Reshaping a minibinder against a Trueperella toxin

The surface this binder covers on its target, a toxin from Trueperella, spans part of a helix, several strands and the loops near them. It mixes leucines and aromatic rings with charged side chains and exposed backbone. The binder is a 94-residue miniprotein that lays its first and fourth helices across this patch. All structures and binding effects described here are predicted by computation, and none was measured in a laboratory.

The target, which may be one domain of the toxin: MKLHASARKHQVNQGLTDDGIILAAEFALWVEPLDDENPQRELRLGFDDAGRLLETVVLIFDSGNELIIHAMKARPQYIALLP

The starting binder: KKRRRRLLYNLERFIRNLARQFSSYPAFREFSRRYKEARRDERALQELARDLAALFRELAREAERRGDSSRASLYGTFAMTLEYFLEMLRRLRR

Structure prediction before any mutation:
């Protein structure tokens, strides 16, 4: 899984790391498809290595390759998706 | 109904990824087998999640004792995530 530069937009400001973002996306507890396009976009909620709940958006290519294009601390509207 | 199914799918996915990540660890060999047998078996999957959370809690304590804070944090995060799955599944049964 790779990290696009656009996913680092909030990284310094929120104290996130590349490895923490990848962990949250790879080991997500919630995955929600955003569209049926190609590549498909998924919204994921998962914890980073510091126990912070992150929201990520992942592009999924036909090859099976995945690219993280957005990452930040999960906003309340997405936390509300959890039961 | 649909939220519960999605949650179970996500739990299964999470455990599958753990099995792949830790495939070379002897302690996880039994859990990999249990995962393959627990597919589409909600009760077996939840029991596996409980046992994995307990395992990661123990591994986190061991890592803390040896001063490996990175491993302690990682294992603690996996345990917390599994416990969160179980809590969400409990809420959706009510």
């Amino acid at each position: 899984m790779k990290l696009h530069a656009s996913a680092r937009k909030h990284q310094v400001n929120q104290g996130l790391t590349d490895d923490g973002i990848i962990l949250a996306a790879e080991f997500a507890l919630w995955v929600e498809p955003l569209d049926d396009e190609n590549p498909q976009r998924e919204l994921r909620l998962g914890f980073d290595d510091a126990g912070r709940l992150l929201e990520t958006v992942v592009l999924i290519f036909d090859s099976g390759n995945e690219l993280i294009i957005h990452a930040m601390k999960a906003r309340p509207q997405y936390i509300a998706l959890l039961p | 109904k649909k939220r519960r199914r999605r949650l179970l799918y996500n739990l299964e996915r999470f455990i599958r990824n753990l099995a792949r990540q830790f495939s070379s660890y002897p302690a996880f060999r039994e859990f990999s087998r249990r995962y393959k047998e627990a597919r589409r078996d909600e009760r077996a999957l939840q029991e596996l999640a409980r046992d994995l959370a307990a395992l990661f809690r123990e591994l986190a304590r061991e890592a803390e004792r040896r001063g490996d804070s990175s491993r302690a944090s990682l294992y603690g995060t996996f345990a917390m995530t599994l416990e969160y799955f179980l809590e969400m599944l409990r809420r959706l049964r009510r």

Each mutant carries one substitution in the binder and is compared with the current lead, the best design up to that point. The starting binder is the first lead.

What happens on changing methionine 80 to glutamine, where the fourth helix rests against the target's Phe47 and Gly51? The substitution is predicted to boost binding, and it is carried forward. Gln80 keeps Phe47 and lets go of Gly51. Contacts also shift elsewhere: binder Thr77 reaches target Leu23, for example, while binder Met88 leaves target Leu29. No single one of these changes clearly explains the gain.

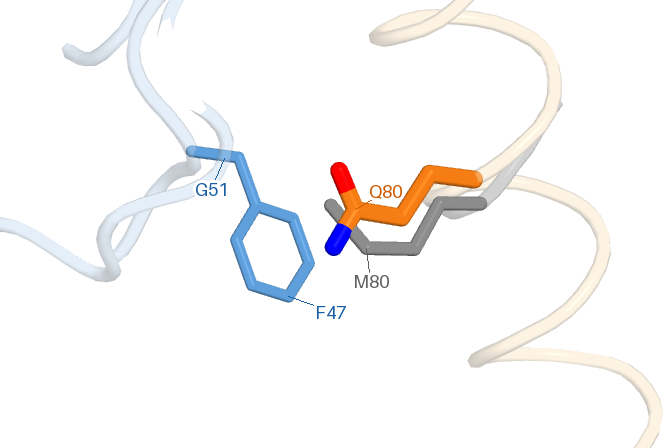
Methionine 80 to glutamine beside target Phe47 and Gly51, with the old side chain in gray, the new one in orange and target residues in blue. Throughout, dashed lines are the polar contacts of just the one model drawn; the text counts only contacts that most of the models share.

Binder Phe78 lies against the target's Leu23 and Phe27, so what does changing phenylalanine 78 to tyrosine do? Predicted affinity is much lower, and the lead keeps phenylalanine. The tyrosine ring still meets both partners, so the contacts do not account for the loss. One possibility is that the rigid ring holds its added hydroxyl where a polar group fits poorly.

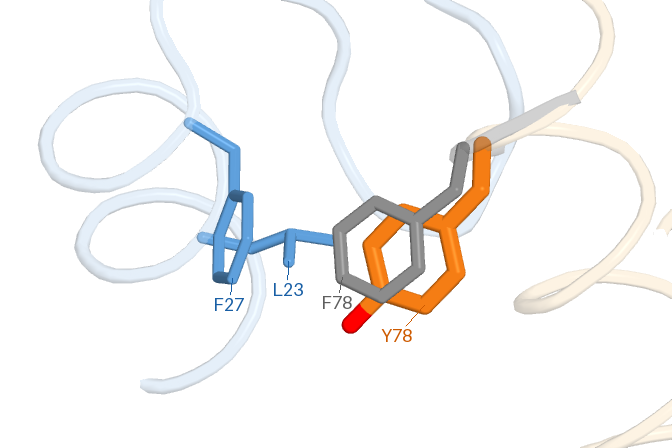
Phenylalanine 78 to tyrosine, with target Leu23 and Phe27.

How does the binder respond to changing threonine 81 to arginine, at a point on the fourth helix that touches target Leu29? This mutant is far less likely to bind, by the model, and is set aside. It has no reliable predicted placement on the target, so its contacts cannot be read. A long, charged side chain probably cannot fit where a small one sat in the middle of the interface.

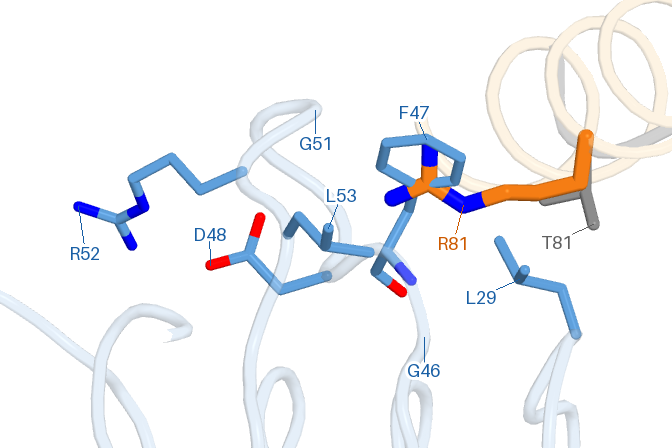
Threonine 81 to arginine, overlaid on the earlier design's pose, with target residues including Leu29, Phe47 and Asp48.

Binder Tyr9, on the first helix, only grazes target Val31; what comes of changing tyrosine 9 to isoleucine? The change is expected to hurt binding, so tyrosine stays. Ile9 makes no lasting contact with the target, and its neighbor Asn10 loses a hydrogen bond to the backbone of Val31. The tyrosine may help position this stretch of helix despite touching little itself.

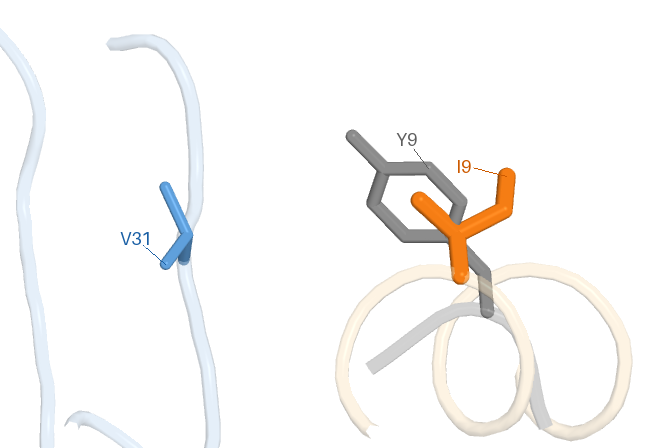
Tyrosine 9 to isoleucine, near target Val31.

What about arginine 6 to glycine, replacing a first-helix side chain that lies on target Trp30 and forms a salt bridge with target Glu32? This is predicted to weaken binding and is not kept. Glycine has no charge to pair with Glu32 and only brushes Trp30. Those losses are the likely cause, and glycine's flexibility may also loosen the helix.

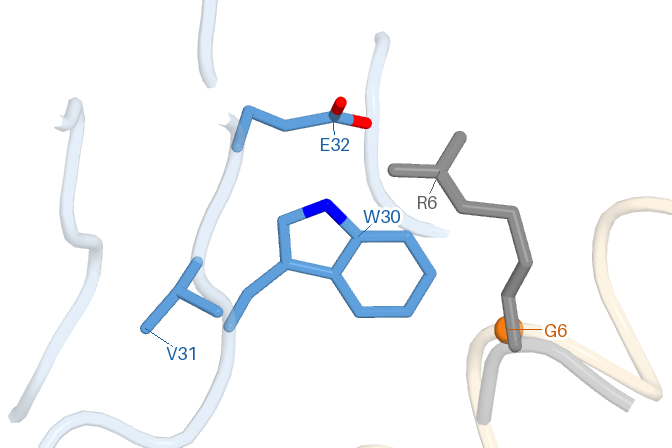
Arginine 6 to glycine, with target Trp30, Val31 and Glu32.

Farther along that helix, Asn17 touches target Phe27 and hydrogen-bonds to the backbone of target Glu26. What follows from changing asparagine 17 to arginine? Predicted affinity is higher, and the current lead now carries both Gln80 and Arg17. Arginine preserves both interactions and adds a salt bridge to target Glu66, although it also approaches the positive charge of target Arg44. Its length and charge plausibly suit a site with acidic residues in reach.

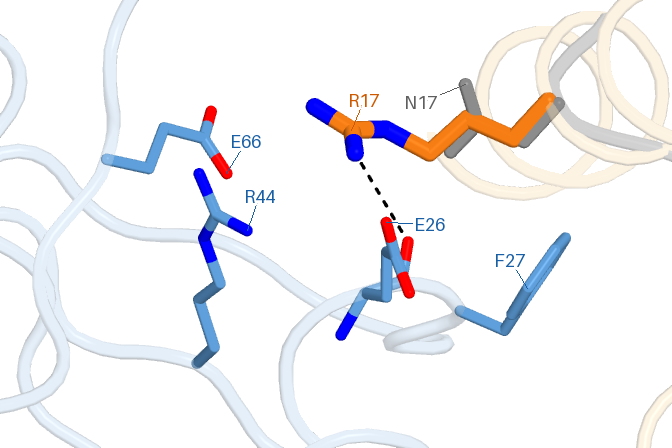
Asparagine 17 to arginine, among target Glu26, Phe27, Arg44 and Glu66.

What is the effect of leucine 74 to isoleucine, where the fourth helix meets target Leu23? Predicted binding is about the same, and the lead is retained. Isoleucine also rests on Leu23, suggesting that this hydrophobic contact accepts either branching pattern.

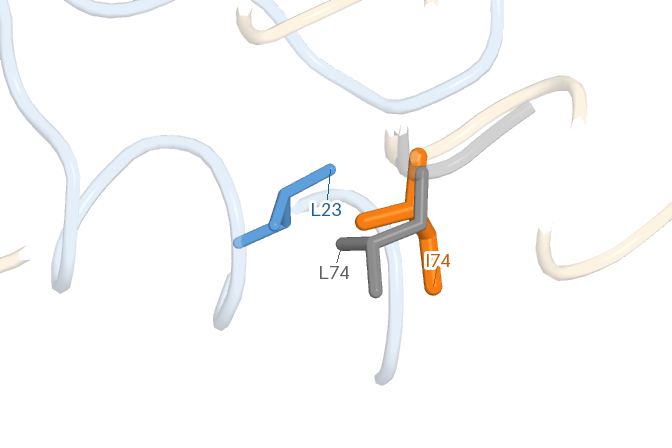
Leucine 74 to isoleucine, beside target Leu23.

Binder Phe85 sits against target Leu29, so how does phenylalanine 85 to methionine fare? The model finds little difference, and Phe85 remains. Methionine covers the same leucine, so a flexible nonpolar chain seems to serve as well as a ring here.

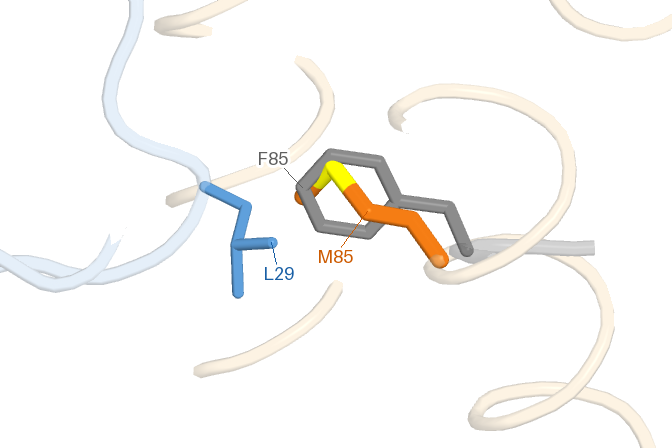
Phenylalanine 85 to methionine, beside target Leu29.

Near the binder's start, Arg3 skims the target's Leu82 and Pro83; what does arginine 3 to methionine do? It is expected neither to help nor to hurt, and is not adopted. Met3 settles against target Trp30 and Pro83. These added contacts at the edge of the interface apparently bring no net benefit.

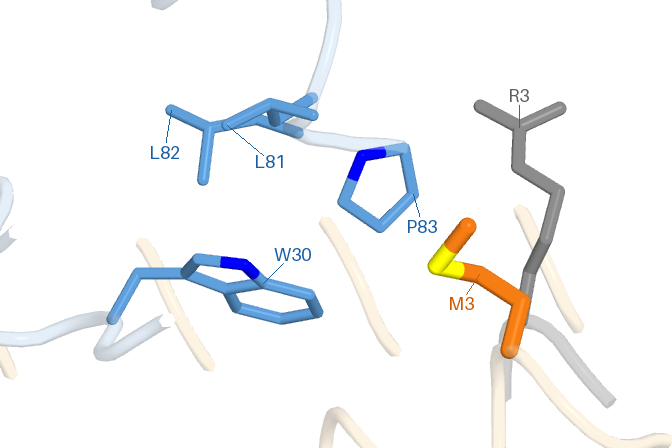
Arginine 3 to methionine, with target Trp30, Leu81, Leu82 and Pro83.

What results from leucine 18 to phenylalanine, at a first-helix position that presses on target Phe27? The substitution is predicted to diminish binding sharply, and leucine is kept. Although larger, the new side chain makes only glancing contact with Phe27. The flat, rigid ring probably cannot take up the space that leucine fills.

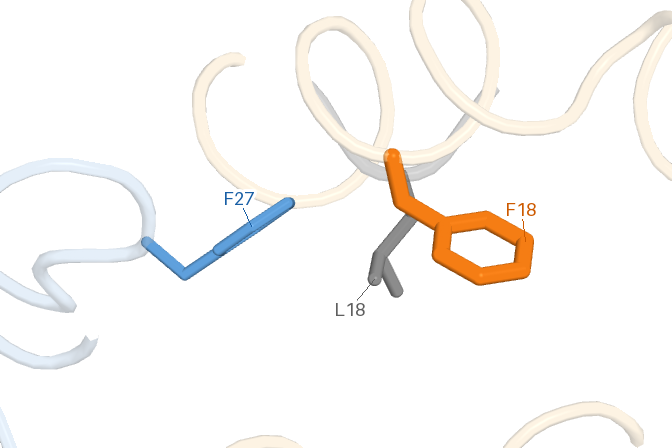
Leucine 18 to phenylalanine, next to target Phe27.

On the fourth helix, Tyr84 contacts the target's Leu29, Phe47 and Leu82. Where does changing tyrosine 84 to valine leave the design? The mutant is more likely to bind, by the model, and Val84 joins Gln80 and Arg17 in the current lead. Valine keeps Leu29 and Phe47 but gives up Leu82, while binder Met88 regains Leu29 and binder Asn10 loses it. A compact side chain may let the fourth helix sit more comfortably on this patch.

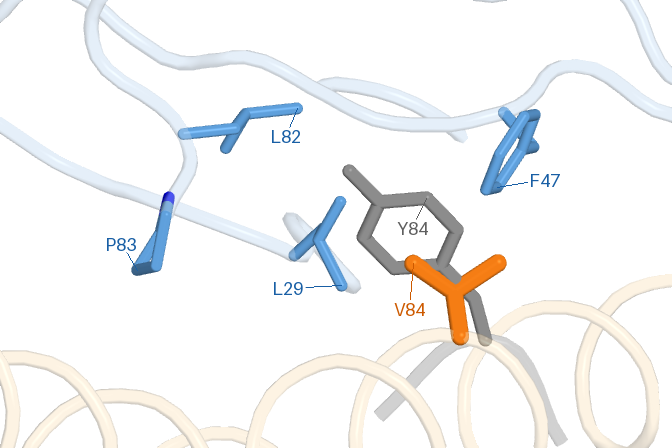
Tyrosine 84 to valine, with target Leu29, Phe47, Leu82 and Pro83.

With binder Gln80 resting on target Phe47, what happens on changing glutamine 80 to arginine? Predicted affinity holds about level, so glutamine stays. Arginine touches Phe47 too, perhaps using its hydrocarbon stem while the charged tip remains in water.

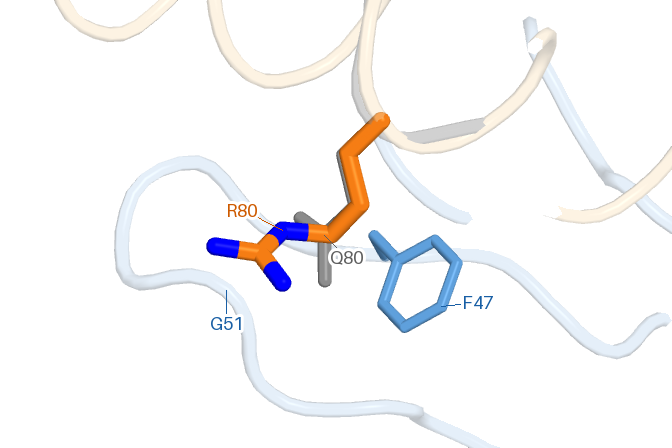
Glutamine 80 to arginine, near target Phe47 and Gly51.

Binder Phe14 is another first-helix partner of target Phe27; how does phenylalanine 14 to leucine turn out? It is predicted to weaken binding greatly and is dropped. Leu14 still touches Phe27, but binder Val84 loses target Leu29 as new contacts appear along the first helix. The aromatic ring may provide a breadth of packing, and a seating of the two helices, that leucine cannot match.

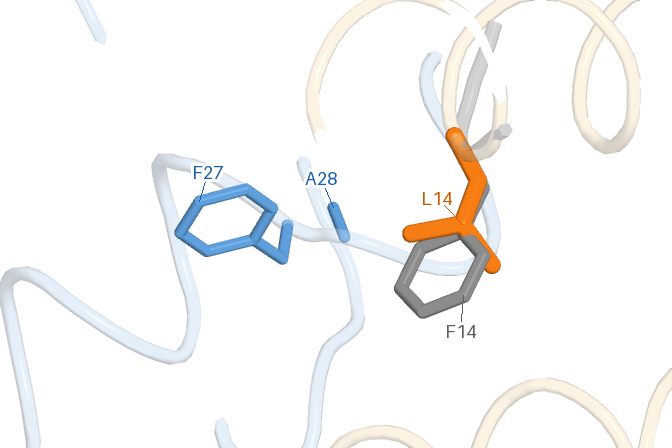
Phenylalanine 14 to leucine, with target Phe27 and Ala28.

Binder Thr77 touches target Leu23 and Phe47 and hydrogen-bonds to the backbone of target Asp48. What comes of threonine 77 to valine, which exchanges a hydroxyl for a methyl group? Binding is expected to be essentially unchanged, and the lead keeps threonine. Valine loses the hydrogen bond, retains both nonpolar partners and adds contact with target Asp49. The shared shape may matter more than the hydroxyl.

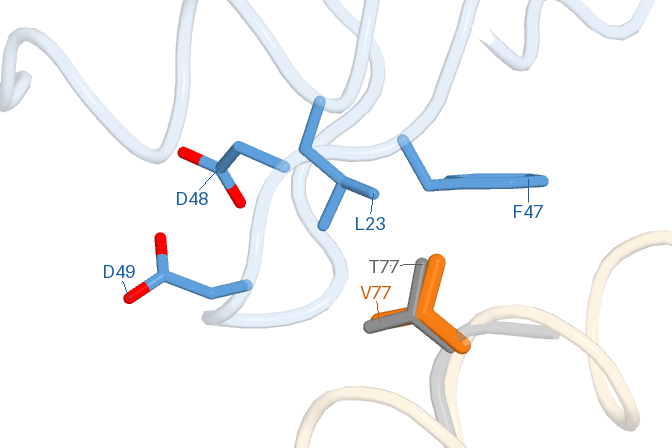
Threonine 77 to valine, among target Leu23, Phe47, Asp48 and Asp49.

What about glutamate 87 to glycine, at a fourth-helix position with no consistent target contact? The mutant is about as likely to bind as the lead, by the model, and is not taken forward. Glycine makes no lasting contact either, and the helix appears to tolerate it here.

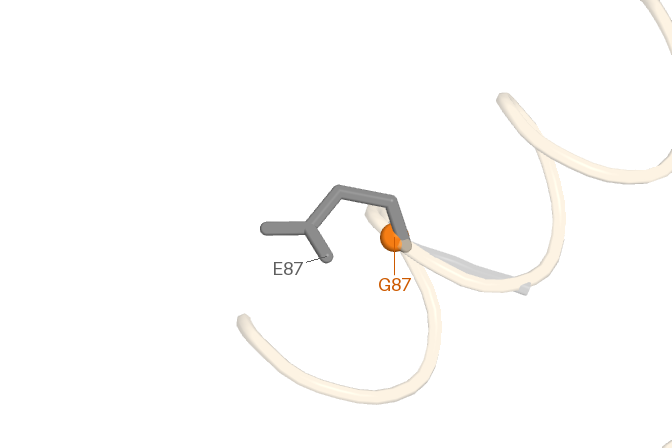
Glutamate 87 to glycine, with no target residue near enough to be drawn.

Binder Arg17 engages the target's Glu26 backbone, Phe27 and Glu66, close to target Arg44, so what does arginine 17 to lysine do? Predicted affinity scarcely moves, and arginine remains. Lysine lies against Glu26 and Phe27 with neither the hydrogen bond nor the salt bridge. The earlier gain over asparagine may therefore reflect a long, positive side chain in general more than the particular pairing with Glu66.

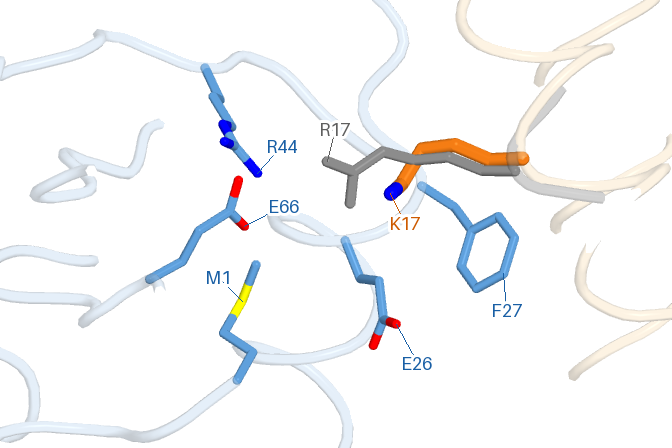
Arginine 17 to lysine, with target residues including Glu26, Phe27, Arg44 and Glu66.

How does asparagine 10 to threonine affect a binder whose Asn10 touches target Trp30 and hydrogen-bonds to the backbone of target Val31? The substitution is predicted to diminish binding and is left behind. Thr10 meets target Leu29 instead, and binder Arg6 and Arg13 also lose their contacts with Val31. Threonine's shorter polar reach probably disrupts the way the first helix lines up with this strand.

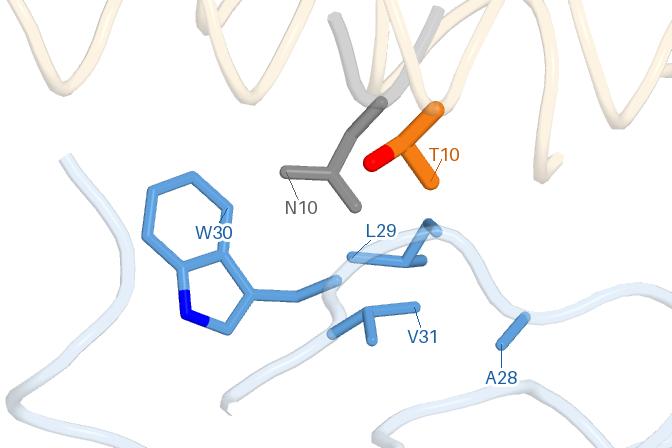
Asparagine 10 to threonine, alongside target Ala28, Leu29, Trp30 and Val31.

Back at binder Gln80 and its contact with target Phe47, what follows from glutamine 80 to phenylalanine? No appreciable change in binding is predicted, and the lead stands. Phe80 touches Phe47, as binder Thr81 now does, and binder Asn10 regains target Leu29. Since polar, charged and aromatic residues fare alike here, polarity alone is unlikely to explain glutamine's earlier advantage over methionine.

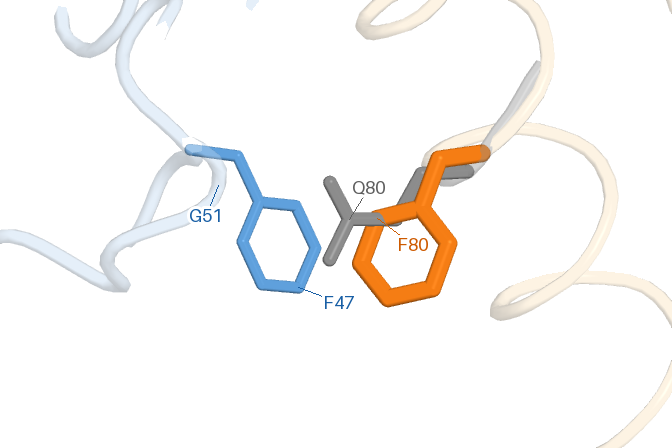
Glutamine 80 to phenylalanine, near target Phe47 and Gly51.

What happens with phenylalanine 78 to lysine, replacing the binder ring that contacts target Leu23 and Phe27? Predicted affinity is about the same, so Phe78 is retained. Lysine keeps Phe27 but loses Leu23, while binder Asn10 reaches target Leu29 and binder Arg13 forms a salt bridge with target Glu42. Those gains may compensate, and flexible lysine may steer its polar end toward water in a way tyrosine cannot. The contacts alone do not settle why the two replacements differ so much.

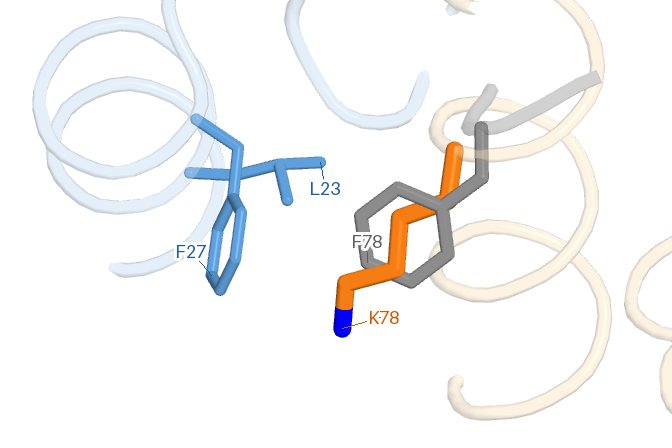
Phenylalanine 78 to lysine, with target Leu23 and Phe27.

The best design overall combines methionine 80 to glutamine, asparagine 17 to arginine and tyrosine 84 to valine. By the model, it is far more likely to bind than the starting binder, and its interface is predicted with confidence.

Its sequence: KKRRRRLLYNLERFIRRLARQFSSYPAFREFSRRYKEARRDERALQELARDLAALFRELAREAERRGDSSRASLYGTFAQTLEVFLEMLRRLRR

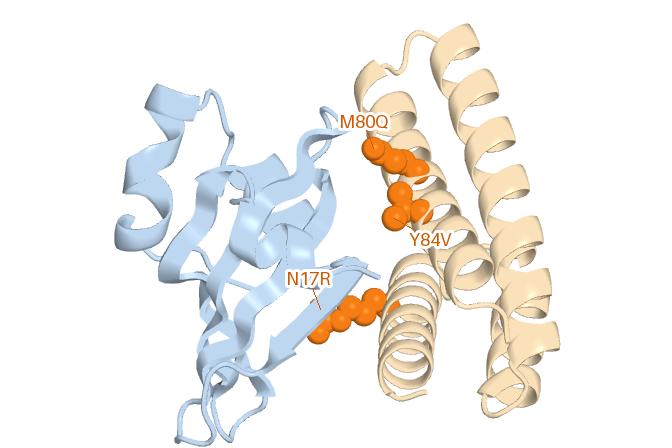
The whole final complex, with the target in pale blue, the binder in pale orange and the substituted Arg17, Gln80 and Val84 as orange spheres.

The predictions favor a binder that fits closely around the target's Phe27, with an aromatic ring at binder position 14, leucine at 18 and a long, positive side chain at 17. Along the target strand from Trp30 to Glu32, they favor arginine at 6 for packing and charge pairing, asparagine at 10 for its backbone hydrogen bond, and tyrosine over isoleucine at 9.

Across the target's Leu23, Leu29 and Phe47, they favor compact residues on the binder's fourth helix: threonine or valine at 77, threonine at 81 and valine at 84. Similar nonpolar side chains are interchangeable at 74 and 85, position 78 accepts phenylalanine or lysine, and position 80 accepts glutamine, arginine or phenylalanine. The binder choices most worth avoiding, each with a large predicted cost, are arginine at 81, tyrosine at 78, phenylalanine at 18 and leucine at 14. Glycine at 6, isoleucine at 9 and threonine at 10 are also expected to hurt, though less severely.